Shaping a Helical Minibinder Against YafQ

A tyrosine on a beta strand marks the binding site considered here on the bacterial mRNA interferase YafQ. Around it lie helices bearing tryptophan, leucine and methionine, and loops with both charged and nonpolar side chains. All structures and binding outcomes below were computed, and confirming them would take experiments.

Target sequence: MTSKKTAKDKRAVLPRSSDYTKEFLADWQRLSRSGRYDMGKLKQVMMLIIANDEPLGAEWVDHALSGNQWKNCRELHVGGNFLLIYRIEPLSKFEMVVFVRTGTHSELFK

Starting minibinder, 89 residues: MSDEEEDEAEAELIFETAKMQLKYAVRKYRRGGMSDEELLEQLRRLDRILDRLEEFFRRSGGRGALAYYIAARVLRRKVKRLIRELESR

Structure prediction before any mutation:
Amino acid sequence: MTSKKTAKDKRAVLPRSSDYTKEFLADWQRLSRSGRYDMGKLKQVMMLIIANDEPLGAEWVDHALSGNQWKNCRELHVGGNFLLIYRIEPLSKFEMVVFVRTGTHSELFK
Amino acid sequence: MSDEEEDEAEAELIFETAKMQLKYAVRKYRRGGMSDEELLEQLRRLDRILDRLEEFFRRSGGRGALAYYIAARVLRRKVKRLIRELESR
Repeated sequence: MTSKKTAKDKRAVLPRSSDYTKEFLADWQRLSRSGRYDMGKLKQVMMLIIANDEPLGAEWVDHALSGNQWKNCRELHVGGNFLLIYRIEPLSKFEMVVFVRTGTHSELFK
Repeated sequence: MSDEEEDEAEAELIFETAKMQLKYAVRKYRRGGMSDEELLEQLRRLDRILDRLEEFFRRSGGRGALAYYIAARVLRRKVKRLIRELESR
């Protein structure tokens, strides 16, 4: 019997391309300058998303966002009220992750 | 945030991403999860990314640009070595 190592399984294990919105870059700089946020943990989870070796662990509380503003976006918890918002976009032979926003709940949702 | 600061933040993030992509690609390859051709494709893409980062950091006057320039050169040499090894098979 042929293994279920089909194109779908291989795509699921390939690293993603990454991109960043202008808003994310501003968020990143603001949080970095603040010194109050675990930027190392943020980088860790971003690399996990990019690597795409396995589904994110339950500890990240990764989930889809609702609302037209956040169409196709997901949110996870880096820690406490510190959030990362991203979306996954298909490309011809692999996926791309776009990092959309990062910050506290109150900063990102008004 | 100025346009220059924005470009520097983006370049730094791209470099950190490239470093982790190389680490994970090599690990997956060693465990049999990636073919020679798949790894080679990833390495060639990383080489192009690192070439542009090297040039960016070389011309940058930003804080830490020299450290990133050196780091990008070092990582690119590793990537190029791996490409040569795969192509010589």

In the starting model, the binder's first helix made most of the contacts. Its Leu13 rested against target Tyr20, Phe24, Leu25 and Trp28, while its Thr17 hydrogen-bonded to target Tyr20 and touched Ile50. The second helix reached target Ser17 and Lys93. Every substitution was made in the binder, and each trial was compared with the current lead, initially the starting design.

Trial 1 introduced p.Leu13Tyr + p.Thr17Phe and ranked worse. Both positions had faced target Tyr20, and with aromatic rings in their place the binder could not be positioned reliably. Crowding was a plausible cause, although the two substitutions could not be judged separately.

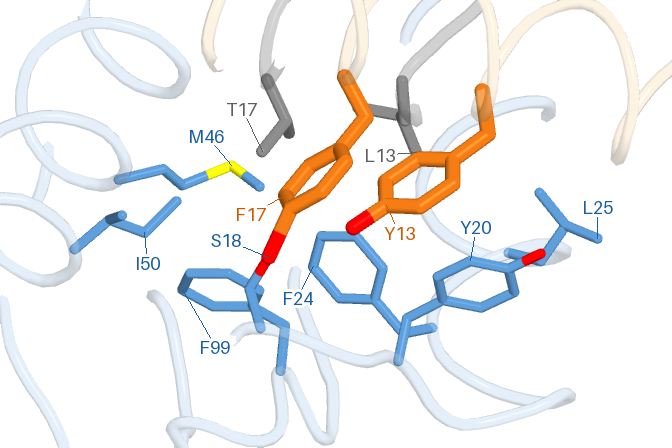
Binder p.Leu13Tyr + p.Thr17Phe near target Tyr20, Phe24, Leu25 and Ile50, with old side chains gray, new ones orange and target residues blue. These views use one predicted model apiece and draw its polar contacts as dashes; the discussion ignores those that don't recur across predictions.

In trial 2, p.Glu5Phe + p.Glu6Met + p.Leu13Phe was predicted to bind more weakly. The glutamates had only grazed the target, whereas Leu13 had sat within its hydrophobic patch. No dependable binding arrangement emerged. Phenylalanine kept position 13 nonpolar, but its rigid ring may have fitted poorly.

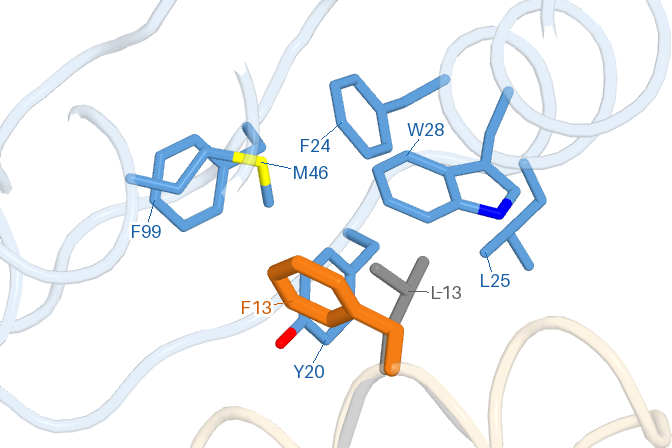
Binder p.Leu13Phe, overlaid on the earlier pose, near target Tyr20, Phe24, Leu25 and Trp28.

Trial 3, p.Glu6Arg + p.Leu13Asn + p.Glu16Asp + p.Glu41Gln, also ranked worse, and its placement was uncertain. Positions 6 and 16 had made little contact. The likelier costs were a polar amide facing the hydrophobic patch and removal of the charge that had paired Glu41 with target Lys93.

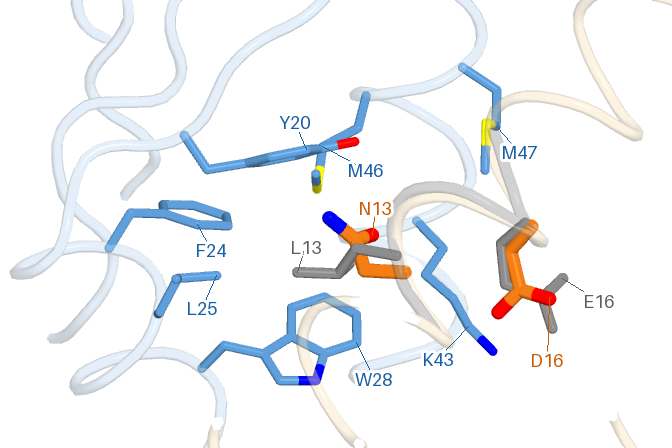
Binder p.Leu13Asn + p.Glu16Asp, overlaid on the earlier pose, near target Tyr20, Trp28 and Lys43.

Trial 4 tested p.Thr17Tyr alone, which was predicted to diminish binding. Threonine had fitted between target Tyr20 and Ile50, but tyrosine gave no trustworthy complex despite also carrying a hydroxyl. Together with trial 1, this suggested that the space was too tight for an aromatic ring.

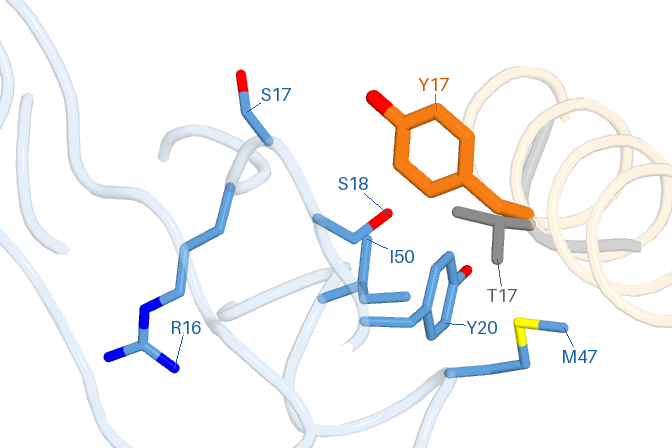
Binder p.Thr17Tyr, overlaid on the earlier pose, near target Ser18, Tyr20 and Ile50.

With p.Glu6Met + p.Leu13Glu + p.Tyr24Leu + p.Glu38Arg, trial 5 ranked below the current lead. The model did not settle on a pose. Burying a carboxylate at position 13 would be expected to be costly, and the variant also gave up the Tyr24 ring that had covered target Met47 and Ala51. Positions 6 and 38 had been peripheral.

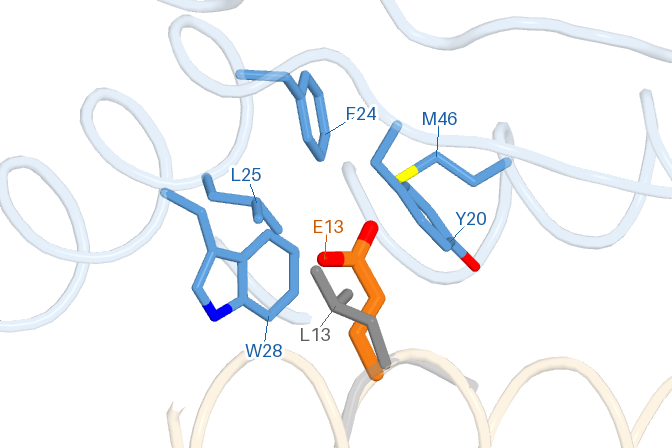
Binder p.Leu13Glu, overlaid on the earlier pose, near target Tyr20, Phe24, Leu25 and Trp28.

Trial 6 combined p.Ala9His + p.Leu13Val + p.Met20Val + p.Gln21Asp and was predicted to bind more weakly. Ala9 had touched target Gln29, Met20 had lain against target Met47, and Gln21 had hydrogen-bonded to the backbone of target Arg16. The shorter residues at 20 and 21 may have fallen short of those partners, but without a reliable pose no single cause could be identified.

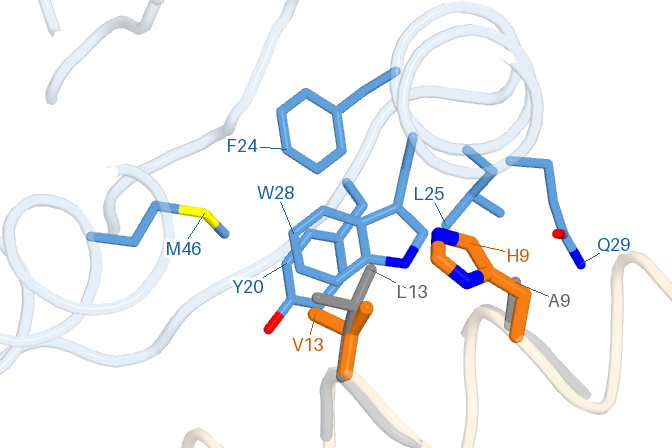
Binder p.Leu13Val + p.Ala9His, overlaid on the earlier pose, near target Tyr20, Leu25, Trp28 and Gln29.

The single substitution in trial 7, p.Glu41Asn, ranked worse. Glutamate on the second helix had formed a salt bridge with target Lys93, and the asparagine variant could not be placed with confidence. Since glutamine had also featured in a poorer design, the charge probably mattered here.

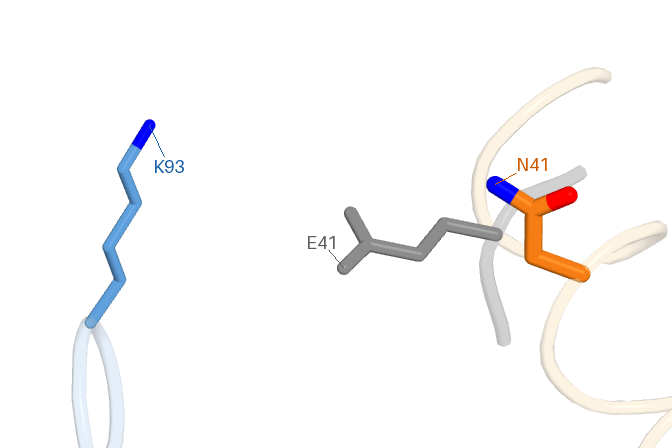
Binder p.Glu41Asn beside target Lys93.

Trial 8, p.Leu13Val + p.Met20Tyr + p.Arg45His, was predicted to bind more tightly and became the current lead. Val13 kept the hydrophobic partners of leucine, so valine alone was unlikely to explain trial 6. The binder's new Tyr20 stayed against target Met47. His45 preserved the hydrogen bond to target Ser17 and added close packing with Ser17 and Leu91, a possible source of the gain.

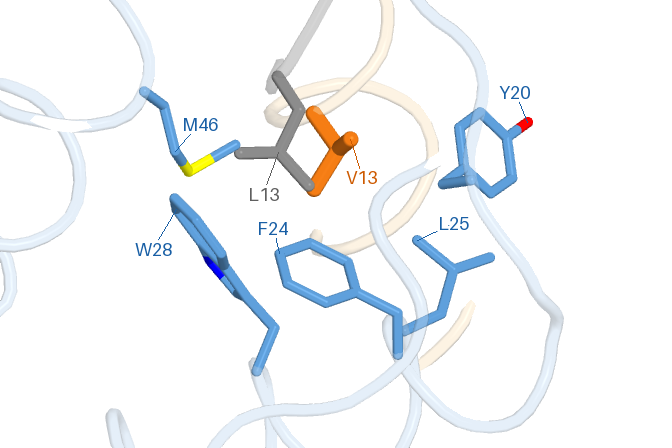
Binder p.Leu13Val near target Tyr20, Phe24, Leu25 and Trp28.

In trial 9, p.Ile14Lys + p.Thr17Asp ranked far worse and was discarded. In the current lead, Ile14 had touched target Tyr20, while Thr17 had hydrogen-bonded to target Ser18 and contacted Ile50. Introducing both charges into this background left no credible pose, so there were no new contacts to explain the size of the drop.

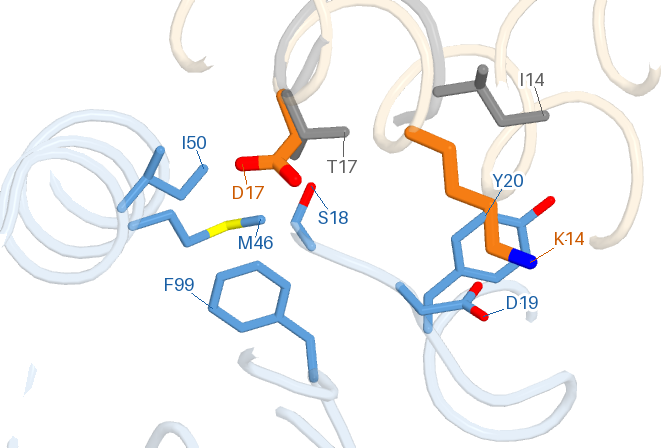
Binder p.Thr17Asp + p.Ile14Lys, overlaid on the earlier pose, near target Ser18, Asp19, Tyr20 and Ile50.

Trial 10 made p.Lys28Ala + p.Glu38Asp, which ranked better and was carried forward. Ala28 kept contact with target Pro15 but surrendered lysine's salt bridge to target Asp53 and its hydrogen bond to the target's Val13 backbone. Position 38 exchanged contact with target Leu14 for a salt bridge to Lys93, and binder Met34 also left Leu14. With so much lost, the contacts only partly explained the improvement.

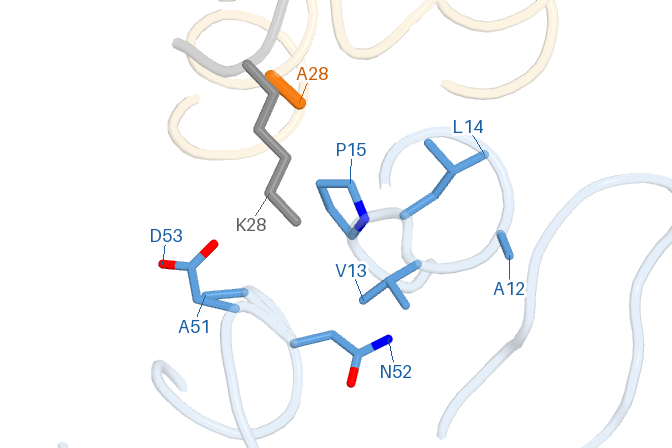
Binder p.Lys28Ala near target Val13, Pro15 and Asp53.

In trial 11, p.Glu10Lys was predicted to boost binding, and the variant took over as the current lead. Lysine remained against target Leu25 and also reached Gln29. Nearby, binder Glu6 gained a salt bridge to target Arg33, while binder Val13 drew away from target Tyr20 and Leu25. Glu10 had been close to target Asp19 in the starting model, so the charge reversal probably suited this acidic neighborhood.

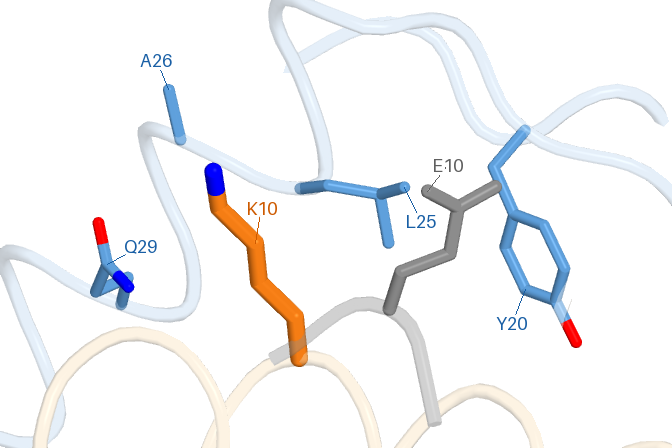
Binder p.Glu10Lys near target Tyr20, Leu25 and Gln29.

Trial 12, p.Glu6Arg + p.Val13Leu + p.Thr17Asp + p.Gly62Met, ranked better and was adopted. The binder shifted on the target. Restored Leu13 reached target Tyr20 as well as Trp28, and Asp17 hydrogen-bonded to both Ser18 and Tyr20 of the target, where threonine had bonded only to Tyr20. Arg6 gave up the bridge to target Arg33 and lay against Leu25 and the like-charged Lys22. Met62 made no lasting contact. Although no substitution could claim the credit, the contrast with trial 9 suggested that the fit of Asp17 depended on its surroundings.

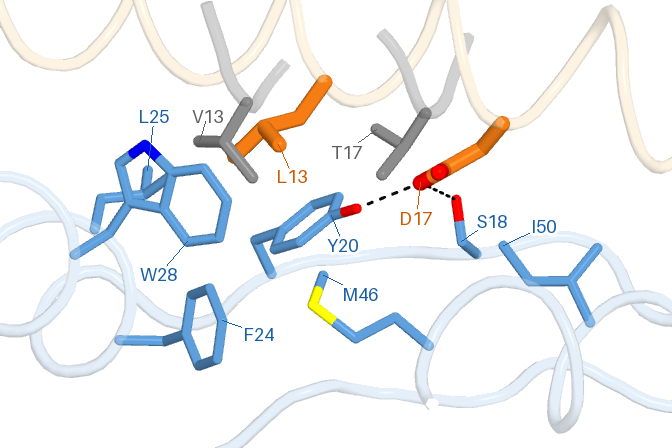
Binder p.Thr17Asp + p.Val13Leu near target Ser18, Tyr20, Trp28 and Ile50.

Trial 13 brought p.Gln21Asn + p.Tyr24Arg, and the design was predicted to bind far more weakly. Gln21 had lain along target Arg16 and Ser17, and Tyr24 had spanned target Pro15, Met47, Ala51 and Asp53. The variant had no well-defined pose. Arginine might in principle have paired with Asp53, but was probably a poor replacement for a ring on this mostly nonpolar surface, and the shorter asparagine may have added to the loss.

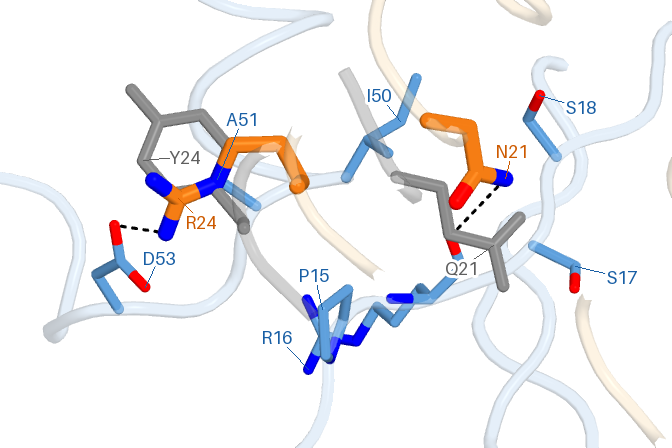
Binder p.Tyr24Arg + p.Gln21Asn near target Pro15, Arg16, Ser17, Ala51 and Asp53.

With p.Ala9Leu + p.Ile14Lys, trial 14 was predicted to bind more tightly and replaced the current lead. Alanine had scarcely reached target Leu25, whereas leucine nestled against both Leu25 and Trp28. Lys14 kept contact with target Tyr20 and added a salt bridge to Asp19, illustrating how lysine can pack with its stem and pair with its tip. Binder Asp17 also gained a bridge to target Lys43. Lys14 and Asp17, the pair that had fared badly in trial 9, were thus accommodated in this altered background.

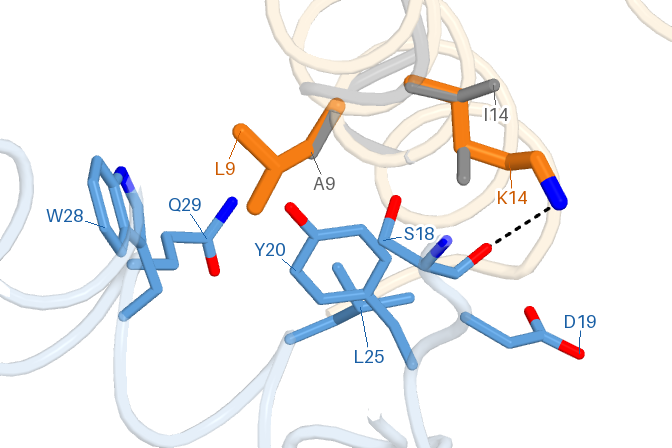
Binder p.Ile14Lys + p.Ala9Leu near target Asp19, Tyr20, Leu25 and Trp28.

Trial 15, p.Arg6Glu + p.Asp17Ile, ranked far worse. Glu6 removed the like-charge pairing with target Lys22 and kept the same packing partners. Ile17 touched target Met47 and Ile50 but lost aspartate's bonds to Ser18, Tyr20 and Lys43. Binder Glu16 picked up Lys43, while binder Glu5 lost target Arg33. A sizable nonpolar group beside the target's hydroxyls was a plausible liability, though the two substitutions were not separated.

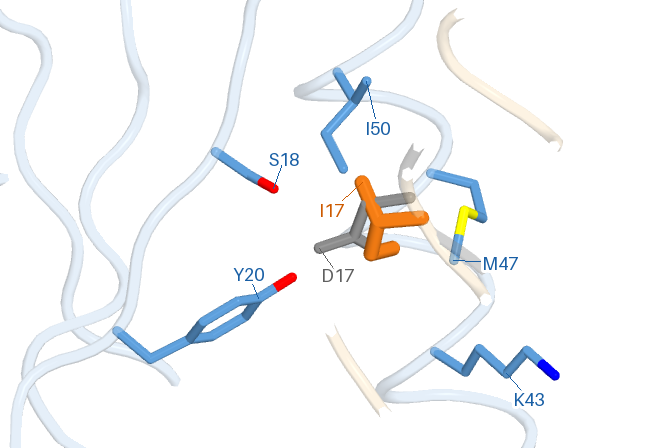
Binder p.Asp17Ile near target Ser18, Tyr20, Lys43, Met47 and Ile50.

In trial 16, p.Arg6Ala + p.Asp17Ala + p.Tyr20Leu + p.Gln42Glu was predicted to diminish binding. Both alanines made only glancing contact. Leu20 kept target Met47 but lost Ala51, and Glu42 lacked the amide that had donated a hydrogen bond to the backbone of target Pro15. Binder Lys14 also lost target Asp19. New salt bridges to target Asp53 and Lys93 apparently did not offset these scattered losses.

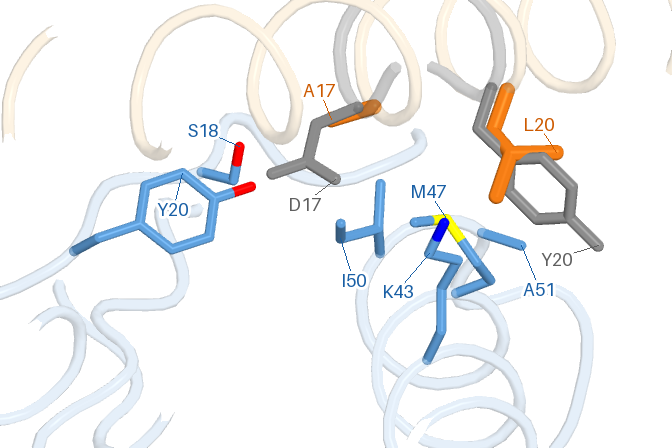
Binder p.Asp17Ala + p.Tyr20Leu near target Ser18, Tyr20, Met47, Ile50 and Ala51.

Trial 17 introduced p.Leu13Trp + p.Lys14Tyr + p.Glu16Gln + p.His45Gln and ranked far worse. Trp13 extended its reach to target Lys43 and Met46, but Tyr14 offered target Asp19 a hydrogen bond in place of a salt bridge, and binder Lys10 lost its own bridge to Asp19. Gln16 dropped a faint contact with Lys43. Gln45 let go of target Ser17, Leu91 and Phe94, which histidine had held. Wider contact at one position evidently did not rescue the combination.

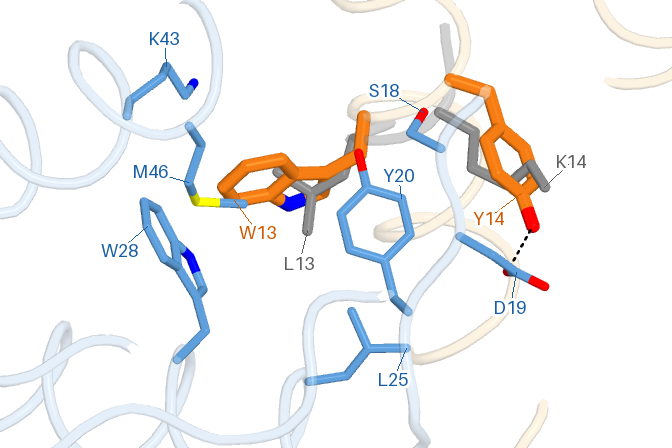
Binder p.Leu13Trp + p.Lys14Tyr near target Asp19, Tyr20, Trp28, Lys43 and Met46.

Trial 18, p.Glu16Asp + p.Asp17Ala, ranked about level with the current lead, which was retained. Ala17 lost the hydrogen bonds to target Ser18 and Tyr20, but Asp16 took over the salt bridge to Lys43 and the backbone of binder Leu13 bonded to target Tyr20. The bridge from binder Lys14 to target Asp19 disappeared. Aspartate at 17 was therefore replaceable in this setting. Because a bridge from position 16 had not saved trial 15, the small size of alanine may also have mattered.

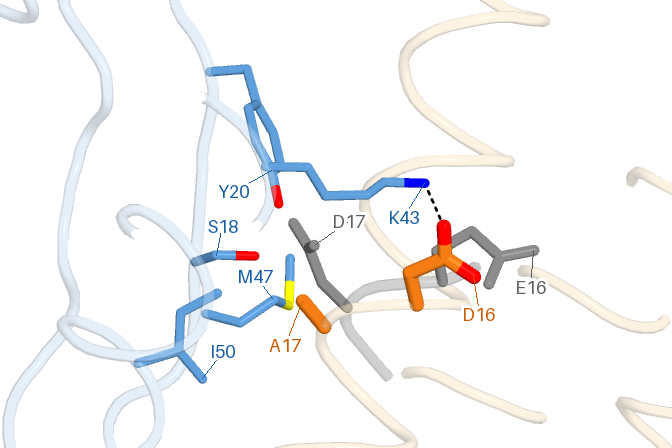
Binder p.Asp17Ala + p.Glu16Asp near target Ser18, Tyr20, Lys43 and Ile50.

The best design overall came from trial 14. It ranked far better than the start and had a confidently modelled interface. Position 13 had returned to leucine, leaving p.Glu6Arg + p.Ala9Leu + p.Glu10Lys + p.Ile14Lys + p.Thr17Asp + p.Met20Tyr + p.Lys28Ala + p.Glu38Asp + p.Arg45His + p.Gly62Met.

Final sequence: MSDEERDELKAELKFEDAKYQLKYAVRAYRRGGMSDEDLLEQLRHLDRILDRLEEFFRRSGMRGALAYYIAARVLRRKVKRLIRELESR

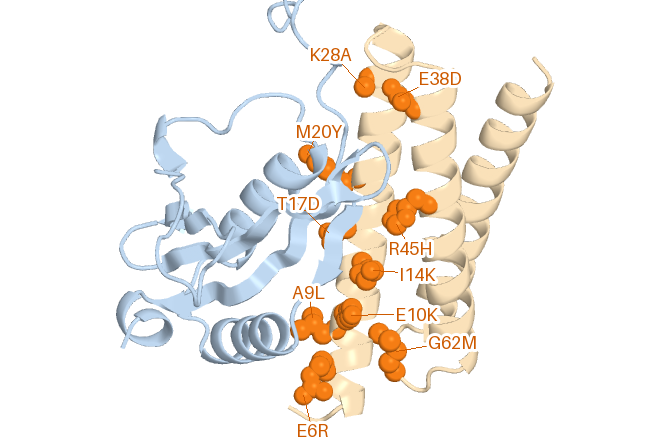
The final complex, with the target pale blue, the binder pale orange and side chains that differ from the start shown as orange spheres.

For this site on YafQ, the predictions favored aliphatic side chains at binder positions 9 and 13 against the patch formed by target Tyr20, Leu25 and Trp28. Lysines at 10 and 14 complemented target Asp19. Position 17 suited a compact residue, with aspartate able to engage target Ser18, Tyr20 and Lys43. Tyrosines at 20 and 24 covered the surface around target Met47, Ala51 and Pro15, with Gln21 alongside target Arg16 and Ser17. On the second helix, the favored design held Glu41 by target Ser92 and Lys93, Gln42 at the target's Pro15 backbone, and His45 against target Ser17, Leu91 and Phe94.

The predictions disfavored designs with aromatic or polar residues at 13, large nonpolar or aromatic residues at 17, a neutral amide at 41, or no ring at 24. Only the substitutions to Lys10, Tyr17 and Asn41 were tested alone, so the other preferences remained inferences from combinations, and some depended on the neighboring residues.